Mutations in an antibody Fv against a Sutterellaceae transcriptional regulator

The binder covers a mostly helical surface of this transcriptional regulator, where the N-terminal helices meet a later helix and the loop that follows it. Nonpolar side chains lie there among polar and charged ones. All structures and binding effects described here are model predictions, and experiments might show otherwise.

Target: MTLDQFLKQVGRGSAKKLAEAVGVPTSNVSMWRSGKQRPPADKCKLIEQATLGAVTRKELRPDIFD

Starting Fv: VH: EVQLVESGGGLVQPGGSLRLSCAASGFTDSNYYMHWVRQAPGKGLEWVGAIDIGNGNTNYADSVKGRFTISADTSKNTAYLQMNSLRAEDTAVYYCARGGSKILPYVPFYWGQGTLVTVSS VL: DIQMTQSPSSLSASVGDRVTITCRASQVIDNELAWYQQKPGKAPKLLIYAASILFSGVPSRFSGSGSGTDFTLTISSLQPEDFATYYCQQAYSLPLTFGQGTKVEIK

Here is the predicted structure of the unmutated complex.
Amino acid sequence: MTLDQFLKQVGRGSAKKLAEAVGVPTSNVSMWRSGKQRPPADKCKLIEQATLGAVTRKELRPDIFD
Amino acid sequence: EVQLVESGGGLVQPGGSLRLSCAASGFTDSNYYMHWVRQAPGKGLEWVGAIDIGNGNTNYADSVKGRFTISADTSKNTAYLQMNSLRAEDTAVYYCARGGSKILPYVPFYWGQGTLVTVSS
Amino acid sequence: DIQMTQSPSSLSASVGDRVTITCRASQVIDNELAWYQQKPGKAPKLLIYAASILFSGVPSRFSGSGSGTDFTLTISSLQPEDFATYYCQQAYSLPLTFGQGTKVEIK
């Protein structure tokens, strides 16, 4: 599933909680979910772990991950 | 491979004490919740308490508050449940279960096999 | 504390049946609900979290729905390995609380 779909499903404060989980400012997560910026490769792995596999590194960066 | 292994269960008299251990392996992150959940024979699941591994904060169910203490040794990747003043109603299989990081802390998604505690005269 | 009520307490079904289990929270918990499967002598296994997100490795015949206070677990075509007890759990606040369980038995 997409990062935006996941964060909407988890609901309240999810962007802030994900930002804390992967060690970035909340604004980075906002830019990632809107598509304004793409997450770096090392953050893709952390996002996948933090979402229990629901948002995969391949979903986040298909140009980097198979 | 991710594993959680509980140990330390056994038979104990009312008023006695036991210490349970939960050894974690195969996890690479250090910022998560570890939950203790128990199940009395033939009954449902009851949350006992949890520790935030990242900061050491603990929370307990009212039924065990003041009698049970949760701690962790991060150098050994092991959480502990110290059970004091045990009662017959504490008889159960005790599971440790790993919650997620800050986004999903209250979803135990990996569970150990459980260890049986019997409190009987 | 948030109380979780499951229905039914037990059911009998045949392989291939569609099975529906419901769970109600005593207060609004948004989407913060998980479903577990437990077989005798085994630890619970996570099936679904955040009301509808399927955990990795869980078969697609399992699905979750609902929000707020009313939630449903559906097994679209029951398989032999699905005979077990199912629990809902609110993930909204401590203390964590579970439904009383629903035993799914072979007919």
């Amino acid at each position: 599933m997409t990062l935006d779909q996941f964060l909407k499903q988890v609901g309240r404060g999810s962007a802030k909680k994900l930002a804390e989980a992967v060690g970035v400012p909340t604004s980075n997560v906002s830019m990632w979910r809107s598509g304004k910026q793409r997450p770096p490769a090392d953050k893709c792995k952390l996002i996948e772990q933090a979402t229990l596999g629901a948002v995969t590194r391949k979903e986040l960066r298909p140009d980097i991950f198979d | 491979e991710v594993q959680l292994v509980e140990s330390g269960g056994g038979l104990v008299q009312p008023g006695g004490s036991l210490r349970l251990s939960c050894a974690a392996s195969g996890f690479t992150d250090s910022n998560y919740y570890m939950h203790w959940v128990r199940q009395a024979p033939g009954k449902g699941l009851e949350w006992v308490g949890a520790i935030d591994i990242g900061n050491g904060n603990t929370n307990y169910a009212d039924s065990v508050k003041g009698r049970f203490t949760i701690s962790a040794d991060t150098s050994k990747n092991t959480a502990y449940l110290q059970m004091n003043s045990l009662r017959a109603e504490d008889t159960a299989v005790y599971y440790c279960a790993r919650g997620g990081s800050k986004i999903l802390p209250y979803v135990p998604f990996y569970w150990g096999q459980g260890t049986l505690v019997t409190v009987s005269s | 504390d948030i109380q979780m009520t499951q229905s039914p307490s037990s059911l009998s079904a045949s392989v291939g049946d569609r099975v529906t289990i419901t769970c109600r929270a005593s207060q609004v918990i948004d989407n913060e609900l998980a479903w577990y499967q437990q077989k005798p002598g085994k630890a619970p296994k996570l099936l679904i979290y955040a009301a509808s997100i399927l955990f990795s490795g869980v078969p697609s015949r399992f699905s979750g729905s609902g929000s707020g206070t009313d939630f449903t677990l559906t097994i679209s075509s029951l398989q032999p390995e699905d005979f077990a007890t199912y629990y809902c759990q609110q993930a909204y606040s401590l203390p964590l609380t579970f439904g009383q369980g629903t035993k799914v038995e072979i007919k």

Binder residues are marked HC (heavy chain) or LC (light chain) and numbered sequentially along each chain; unmarked residues belong to the target. Each trial is compared with the template, the best design up to that point.

Trial 1 makes LC I53M and LC F55W in CDR-L2, where the isoleucine lies against M1, F6 and Q9 and the phenylalanine against L52. The variant is expected to be a much weaker binder, and it has no reliable placement on the target. A more flexible chain and a bulkier ring may fit this surface poorly, though either could be responsible.

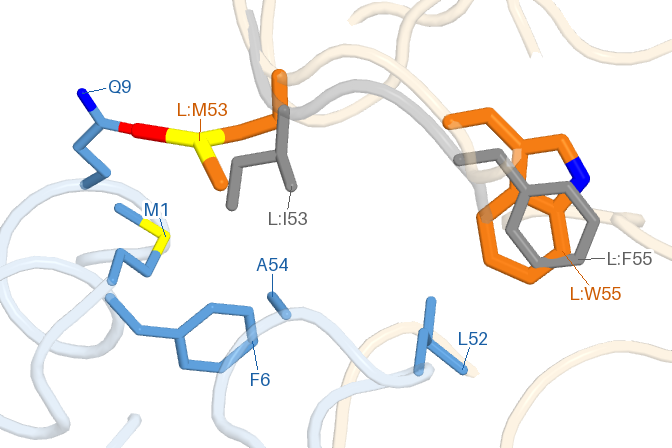
LC I53M and LC F55W near M1, F6, Q9 and L52, with old side chains gray, new ones orange and target residues blue. Throughout, dashed lines are the polar contacts of just the one model drawn; the text goes by what most predictions agree on, which may be fewer bonds.

Trial 2 pairs HC I103D in CDR-H3 with LC Y92R in CDR-L3. The isoleucine nestles among F6, K17, L18 and A50, while the tyrosine rests on R12 and forms a backbone hydrogen bond with it. The modelled interaction gets far weaker, leaving the binding geometry uncertain. Aspartate would bury a charge in a largely nonpolar pocket, and arginine could repel R12.

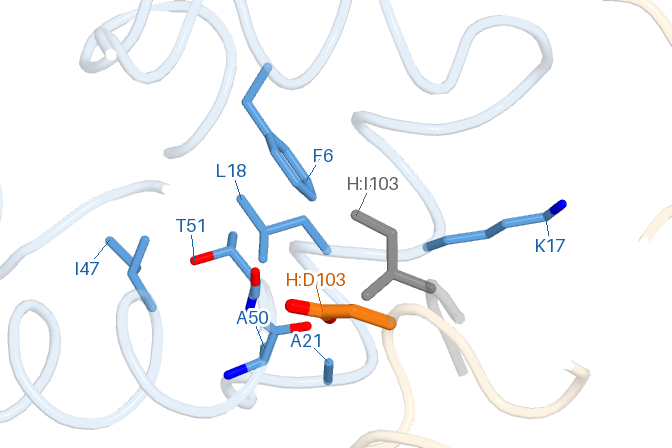
HC I103D near F6, K17, L18 and A50, with the variant overlaid on the earlier design's pose.

Trial 3 introduces LC Y49R and LC S52Y. The framework tyrosine hydrogen-bonds to the T51 backbone and leans on L52; the CDR-L2 serine hydrogen-bonds to Q9. A much weaker binder is expected, with no dependable complex to inspect. Arginine probably covers L52 poorly, and tyrosine may be too large for the serine's place.

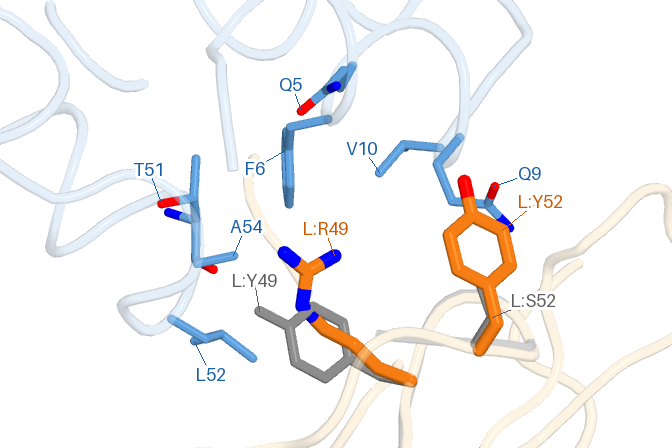
LC Y49R and LC S52Y near Q9, T51 and L52, superimposed on the earlier design's pose.

Trial 4 combines HC K102F, at a CDR-H3 lysine touching E20, with LC Y92D, at the tyrosine on R12. The modelled interaction is essentially unchanged. Phenylalanine reaches E20 and A21, while aspartate makes no lasting contact. Either both positions are tolerant or a gain offsets a loss.

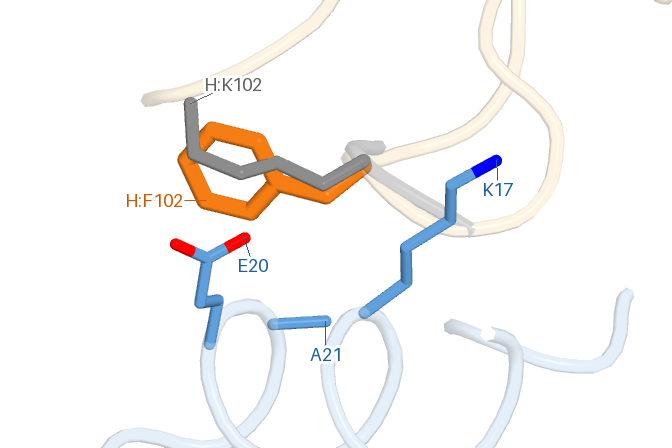
HC K102F beside K17, E20 and A21.

Trial 5 makes HC D29S, HC K102F, HC L104S and LC A51Y. HC D29 in CDR-H1 has no steady contact, HC K102 touches E20, HC L104 in CDR-H3 covers L52, and LC A51 in CDR-L2 grazes Q9. The modelled interaction weakens greatly, and the Fv cannot be placed with confidence. Since HC K102F was tolerated in trial 4, likelier causes are lost nonpolar cover over L52 or crowding by the new tyrosine.

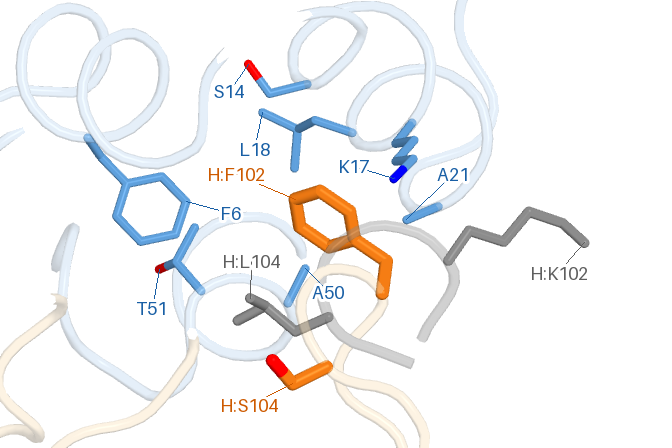
HC K102F and HC L104S with F6, K17, A21 and T51.

Trial 6 adds a hydroxyl to two rings that rest on L52, through HC F109Y in CDR-H3 and LC F55Y. This variant is expected to be a stronger binder and becomes the template. Both rings stay on L52, and HC T28 in CDR-H1 gains a hydrogen bond to Q49. A small shift in the fit may explain the gain, since neither hydroxyl finds a bonding partner on the target.

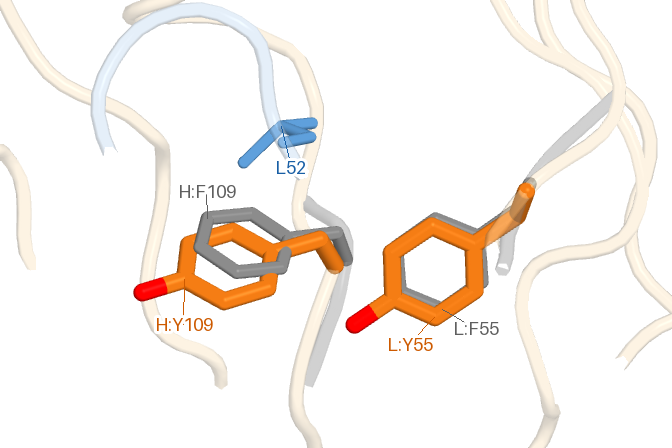
HC F109Y and LC F55Y around L52.

Trial 7 tests HC D29Y and LC Y49M. In this template the aspartate hydrogen-bonds to Q49, and the tyrosine still engages T51 and L52. The modelled interaction gets much weaker. The new residues touch Q49 and L52 respectively, but both hydrogen bonds disappear. CDR-H3 also seems to shift: HC S101 gains packing and a hydrogen bond at A50, while HC K102, HC I103 and HC L104 lose E20, S14 and T51 respectively. Together these changes suggest a poorer overall fit.

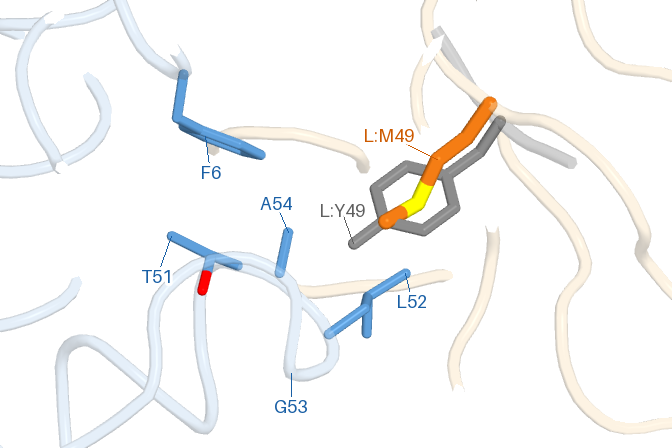
LC Y49M near F6, T51 and L52.

Trial 8 brings LC N31R, at a CDR-L1 asparagine bonded to the Q9 backbone, together with LC Y49Q, at the tyrosine on T51 and L52. The result is expected to be a far weaker binder, and no trustworthy arrangement emerges. Glutamine lacks a broad nonpolar face for L52, and arginine may be too long to reproduce the asparagine's bond.

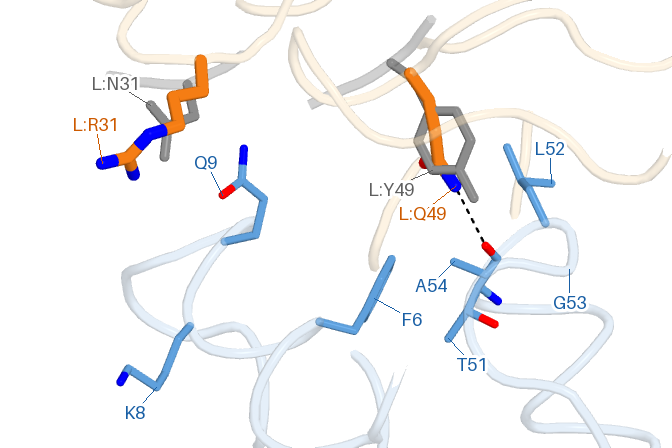
LC Y49Q and LC N31R near K8, Q9, T51 and L52.

Trial 9 makes HC I103L, HC L104G, LC A51K and LC S52E. HC I103 fills its pocket, now including S14; HC L104 touches T51 and L52; LC A51 brushes Q9; and LC S52 hydrogen-bonds to Q9. The modelled interaction becomes much weaker, with the complex left ill defined. Glycine removes nonpolar bulk and may loosen CDR-H3, while two long charged side chains could crowd Q9.

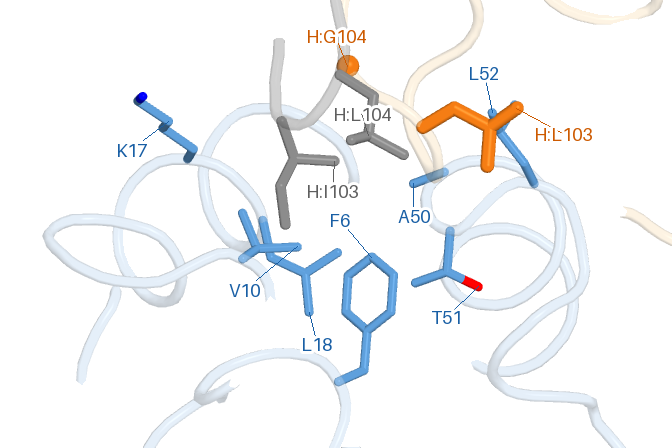
HC I103L and HC L104G near F6, L18, T51 and L52, with the variant overlaid on the earlier design's pose.

Trial 10 removes two hydroxyls through HC Y109F and LC Y49F. Both tyrosines contact L52, and LC Y49 also bonds to the T51 backbone. The variant is expected to bind about as well as the template. Both rings remain on L52 and LC F49 also meets F6, although its hydrogen bond is gone and HC L104 leaves T51. At LC 49, the ring appears to matter more than the hydroxyl.

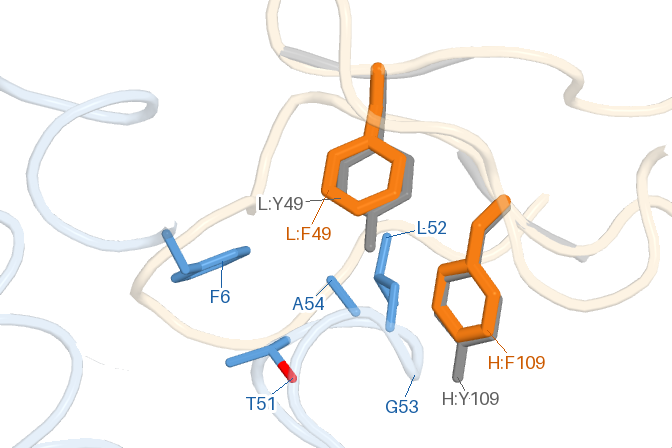
LC Y49F and HC Y109F near F6, T51 and L52.

Trial 11 combines HC V107L, at a CDR-H3 valine that just reaches L52, with LC Y49I, at the tyrosine on T51 and L52. Here the modelled interaction gets far weaker. Leucine still only skims L52; isoleucine touches it but lacks the bond to T51, which HC L104 also stops contacting. Trial 10 tolerated those losses, so a branched chain may be a poor substitute for the flat ring.

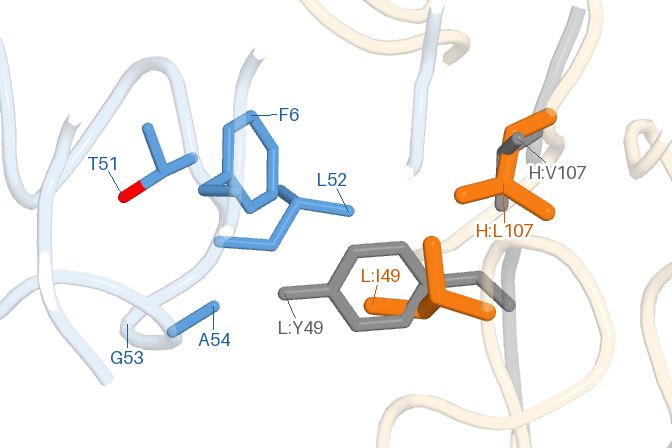
LC Y49I and HC V107L near F6, T51 and L52.

Trial 12 makes HC R98L, HC I103S, LC N31S and LC A51D. HC R98 in CDR-H3 has no stable target contact, HC I103 occupies the pocket, LC N31 bonds to the Q9 backbone and LC A51 grazes Q9. This design is expected to be a much weaker binder. HC L98 stays clear of the target, LC S31 keeps its bond and LC D51 adds one to Q9. HC S103 retains K17 and L18 and bonds to the A50 backbone, but loses F6 and S14. The new hydrogen bonds probably cannot repay an underfilled pocket, though the other mutations may contribute.

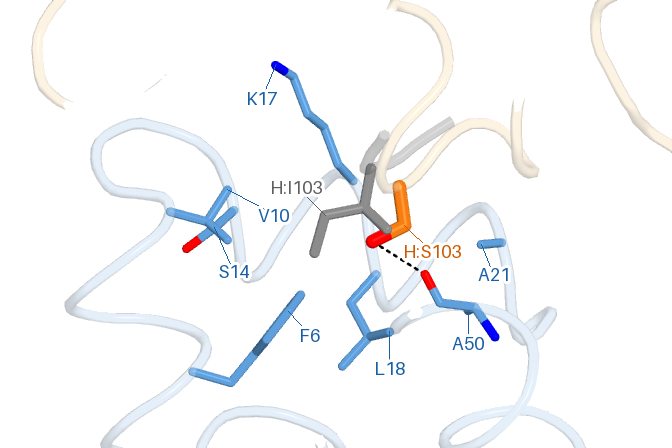
HC I103S among F6, S14, K17, L18 and A50.

Trial 13 pairs HC I103L, in the pocket, with LC Y49H, at the tyrosine on T51 and L52. The modelled interaction weakens sharply. Leucine keeps all of the isoleucine's contacts, while histidine touches F6 and L52 without bonding to T51. Its smaller, more polar ring may suit this nonpolar spot less well than tyrosine or phenylalanine.

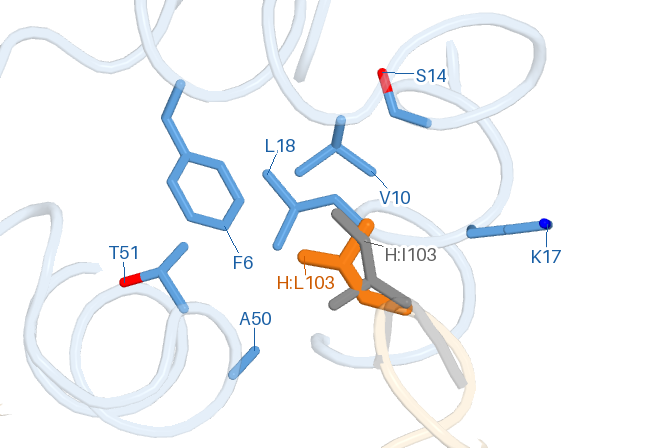
HC I103L among F6, V10, K17, L18 and A50.

Trial 14 again places HC I103L in the pocket, now with LC L94T at a CDR-L3 position lacking steady target contact. A stronger binder is expected, and this becomes the template. Leucine meets the same pocket residues, threonine stays off the target, and LC Y49 gains contact with F6. Leucine's different branching may fit better, but the two mutations cannot be separated. The result also points to histidine as the liability in trial 13.

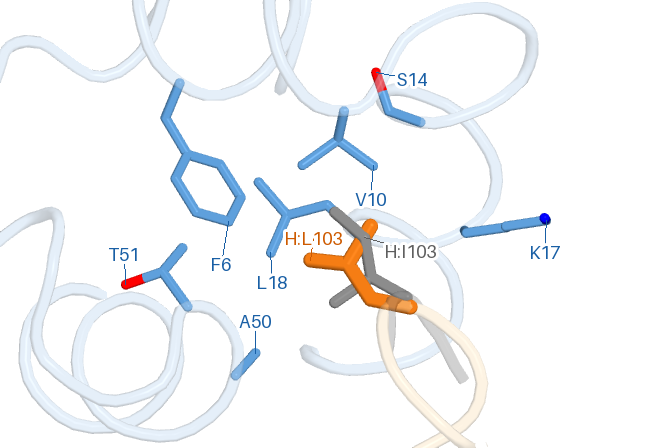
HC I103L with F6, S14, K17, L18 and A50.

Trial 15 tests HC Y109F, at a ring on L52, and LC A51P, at the alanine brushing Q9. The modelled interaction gets much weaker. The contacts of both positions are unchanged and offer no explanation. Because HC Y109F was tolerated in trial 10, proline is the likelier cause, perhaps by straining the CDR-L2 backbone.

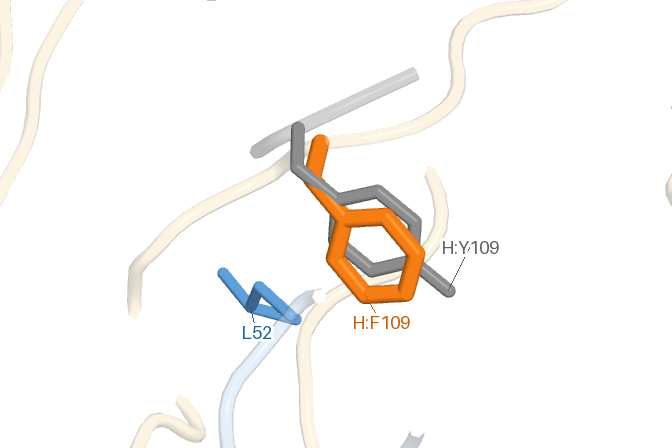
HC Y109F beside L52.

Trial 16 makes HC S30D in CDR-H1, HC I53V in CDR-H2, HC P108M in CDR-H3 and LC E32D in CDR-L1. None of these positions steadily touches the target in the template, although LC E32 formed a salt bridge with R12 at the start. The modelled interaction gets stronger, and all four mutations are carried forward. Only LC D32 reaches the target, brushing V10, while HC K102 loses E20 and LC Y49 loses F6. The contacts do not account for the gain, which may come from loop shape.

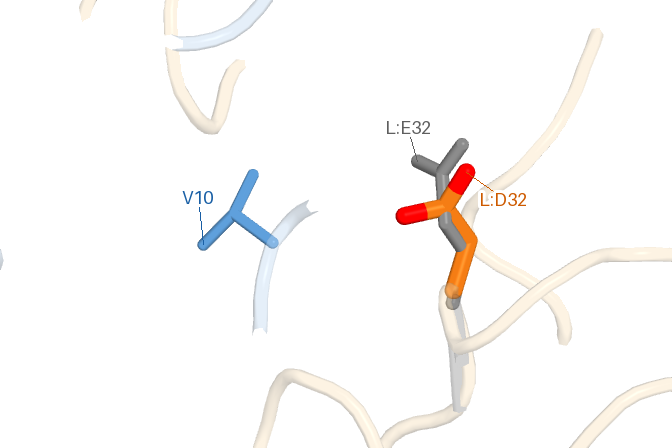
LC E32D near V10.

Trial 17 introduces LC D32T and LC Y55F, at residues that now only graze V10 and L52 respectively. The modelled interaction stays about level, so the template is retained. Threonine makes no lasting contact and phenylalanine still skims L52, suggesting that neither the charge nor the hydroxyl matters much here.

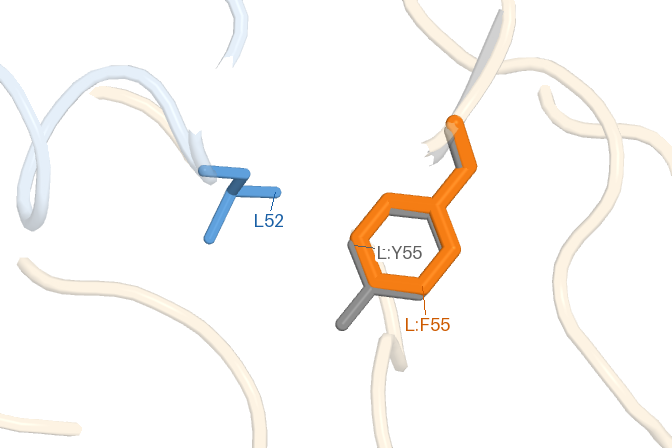
LC Y55F beside L52.

Trial 18 combines HC V107T, at a valine now resting on L52, with LC S52A, at the serine bonded to Q9. The variant is expected to be neither a stronger nor a weaker binder, and the template stands. Threonine, shaped much like valine, keeps the L52 contact, while alanine only brushes Q9. The serine's hydrogen bond appears dispensable when its replacement is small.

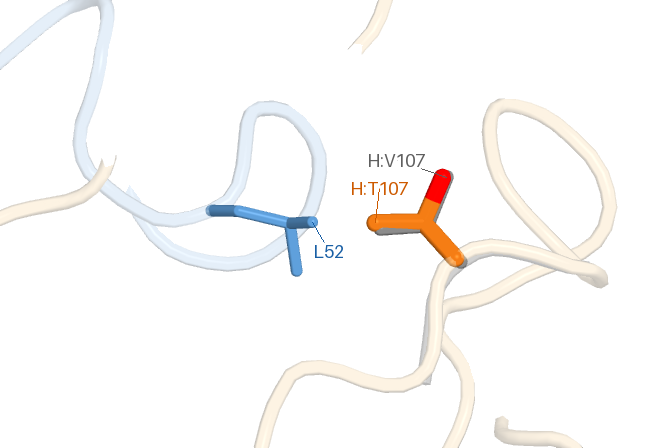
HC V107T beside L52.

The best design comes from trial 16 and carries HC S30D, I53V, I103L, P108M and F109Y with LC E32D, F55Y and L94T. It is expected to be a much stronger binder than the starting Fv, and its interface is predicted with confidence.

Final Fv: VH: EVQLVESGGGLVQPGGSLRLSCAASGFTDDNYYMHWVRQAPGKGLEWVGAIDVGNGNTNYADSVKGRFTISADTSKNTAYLQMNSLRAEDTAVYYCARGGSKLLPYVMYYWGQGTLVTVSS VL: DIQMTQSPSSLSASVGDRVTITCRASQVIDNDLAWYQQKPGKAPKLLIYAASILYSGVPSRFSGSGSGTDFTLTISSLQPEDFATYYCQQAYSTPLTFGQGTKVEIK

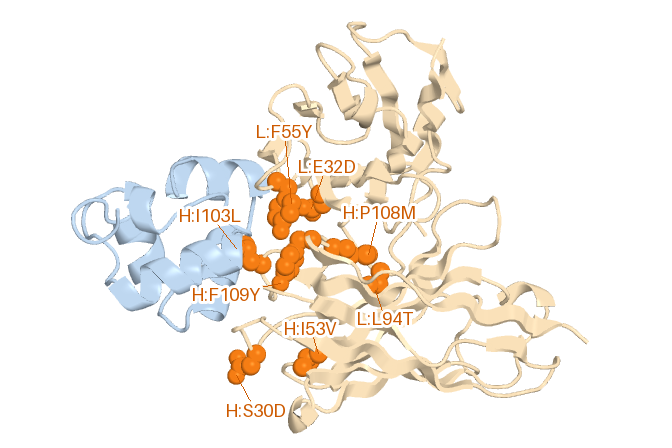
The final complex, with the target pale blue, the binder pale orange and side chains that differ from the start as orange spheres.

The predictions favor nonpolar cover at two neighboring sites. The pocket formed by F6, S14, K17, L18 and A50 suits leucine or isoleucine at HC 103. L52 suits a surround of HC L104, valine or threonine at HC 107, and six-membered aromatic rings at HC 109 and LC 49. Alongside, LC I53 covers M1, F6 and Q9, LC N31 and the LC A50 backbone hydrogen-bond to Q9, and HC T28 bonds to Q49. Small residues fit best at LC 51 and LC 52, whereas the final interface does without steady contacts to R12 or E20.

Because every trial changes several residues, the cautions are inferences. The predictions argue against small or charged side chains at HC 103, shrinking HC L104, anything tried at LC 49 other than tyrosine or phenylalanine, and bulk, charge or proline at LC 51. Overall, they favor preserving close nonpolar packing over adding hydrogen bonds at its expense.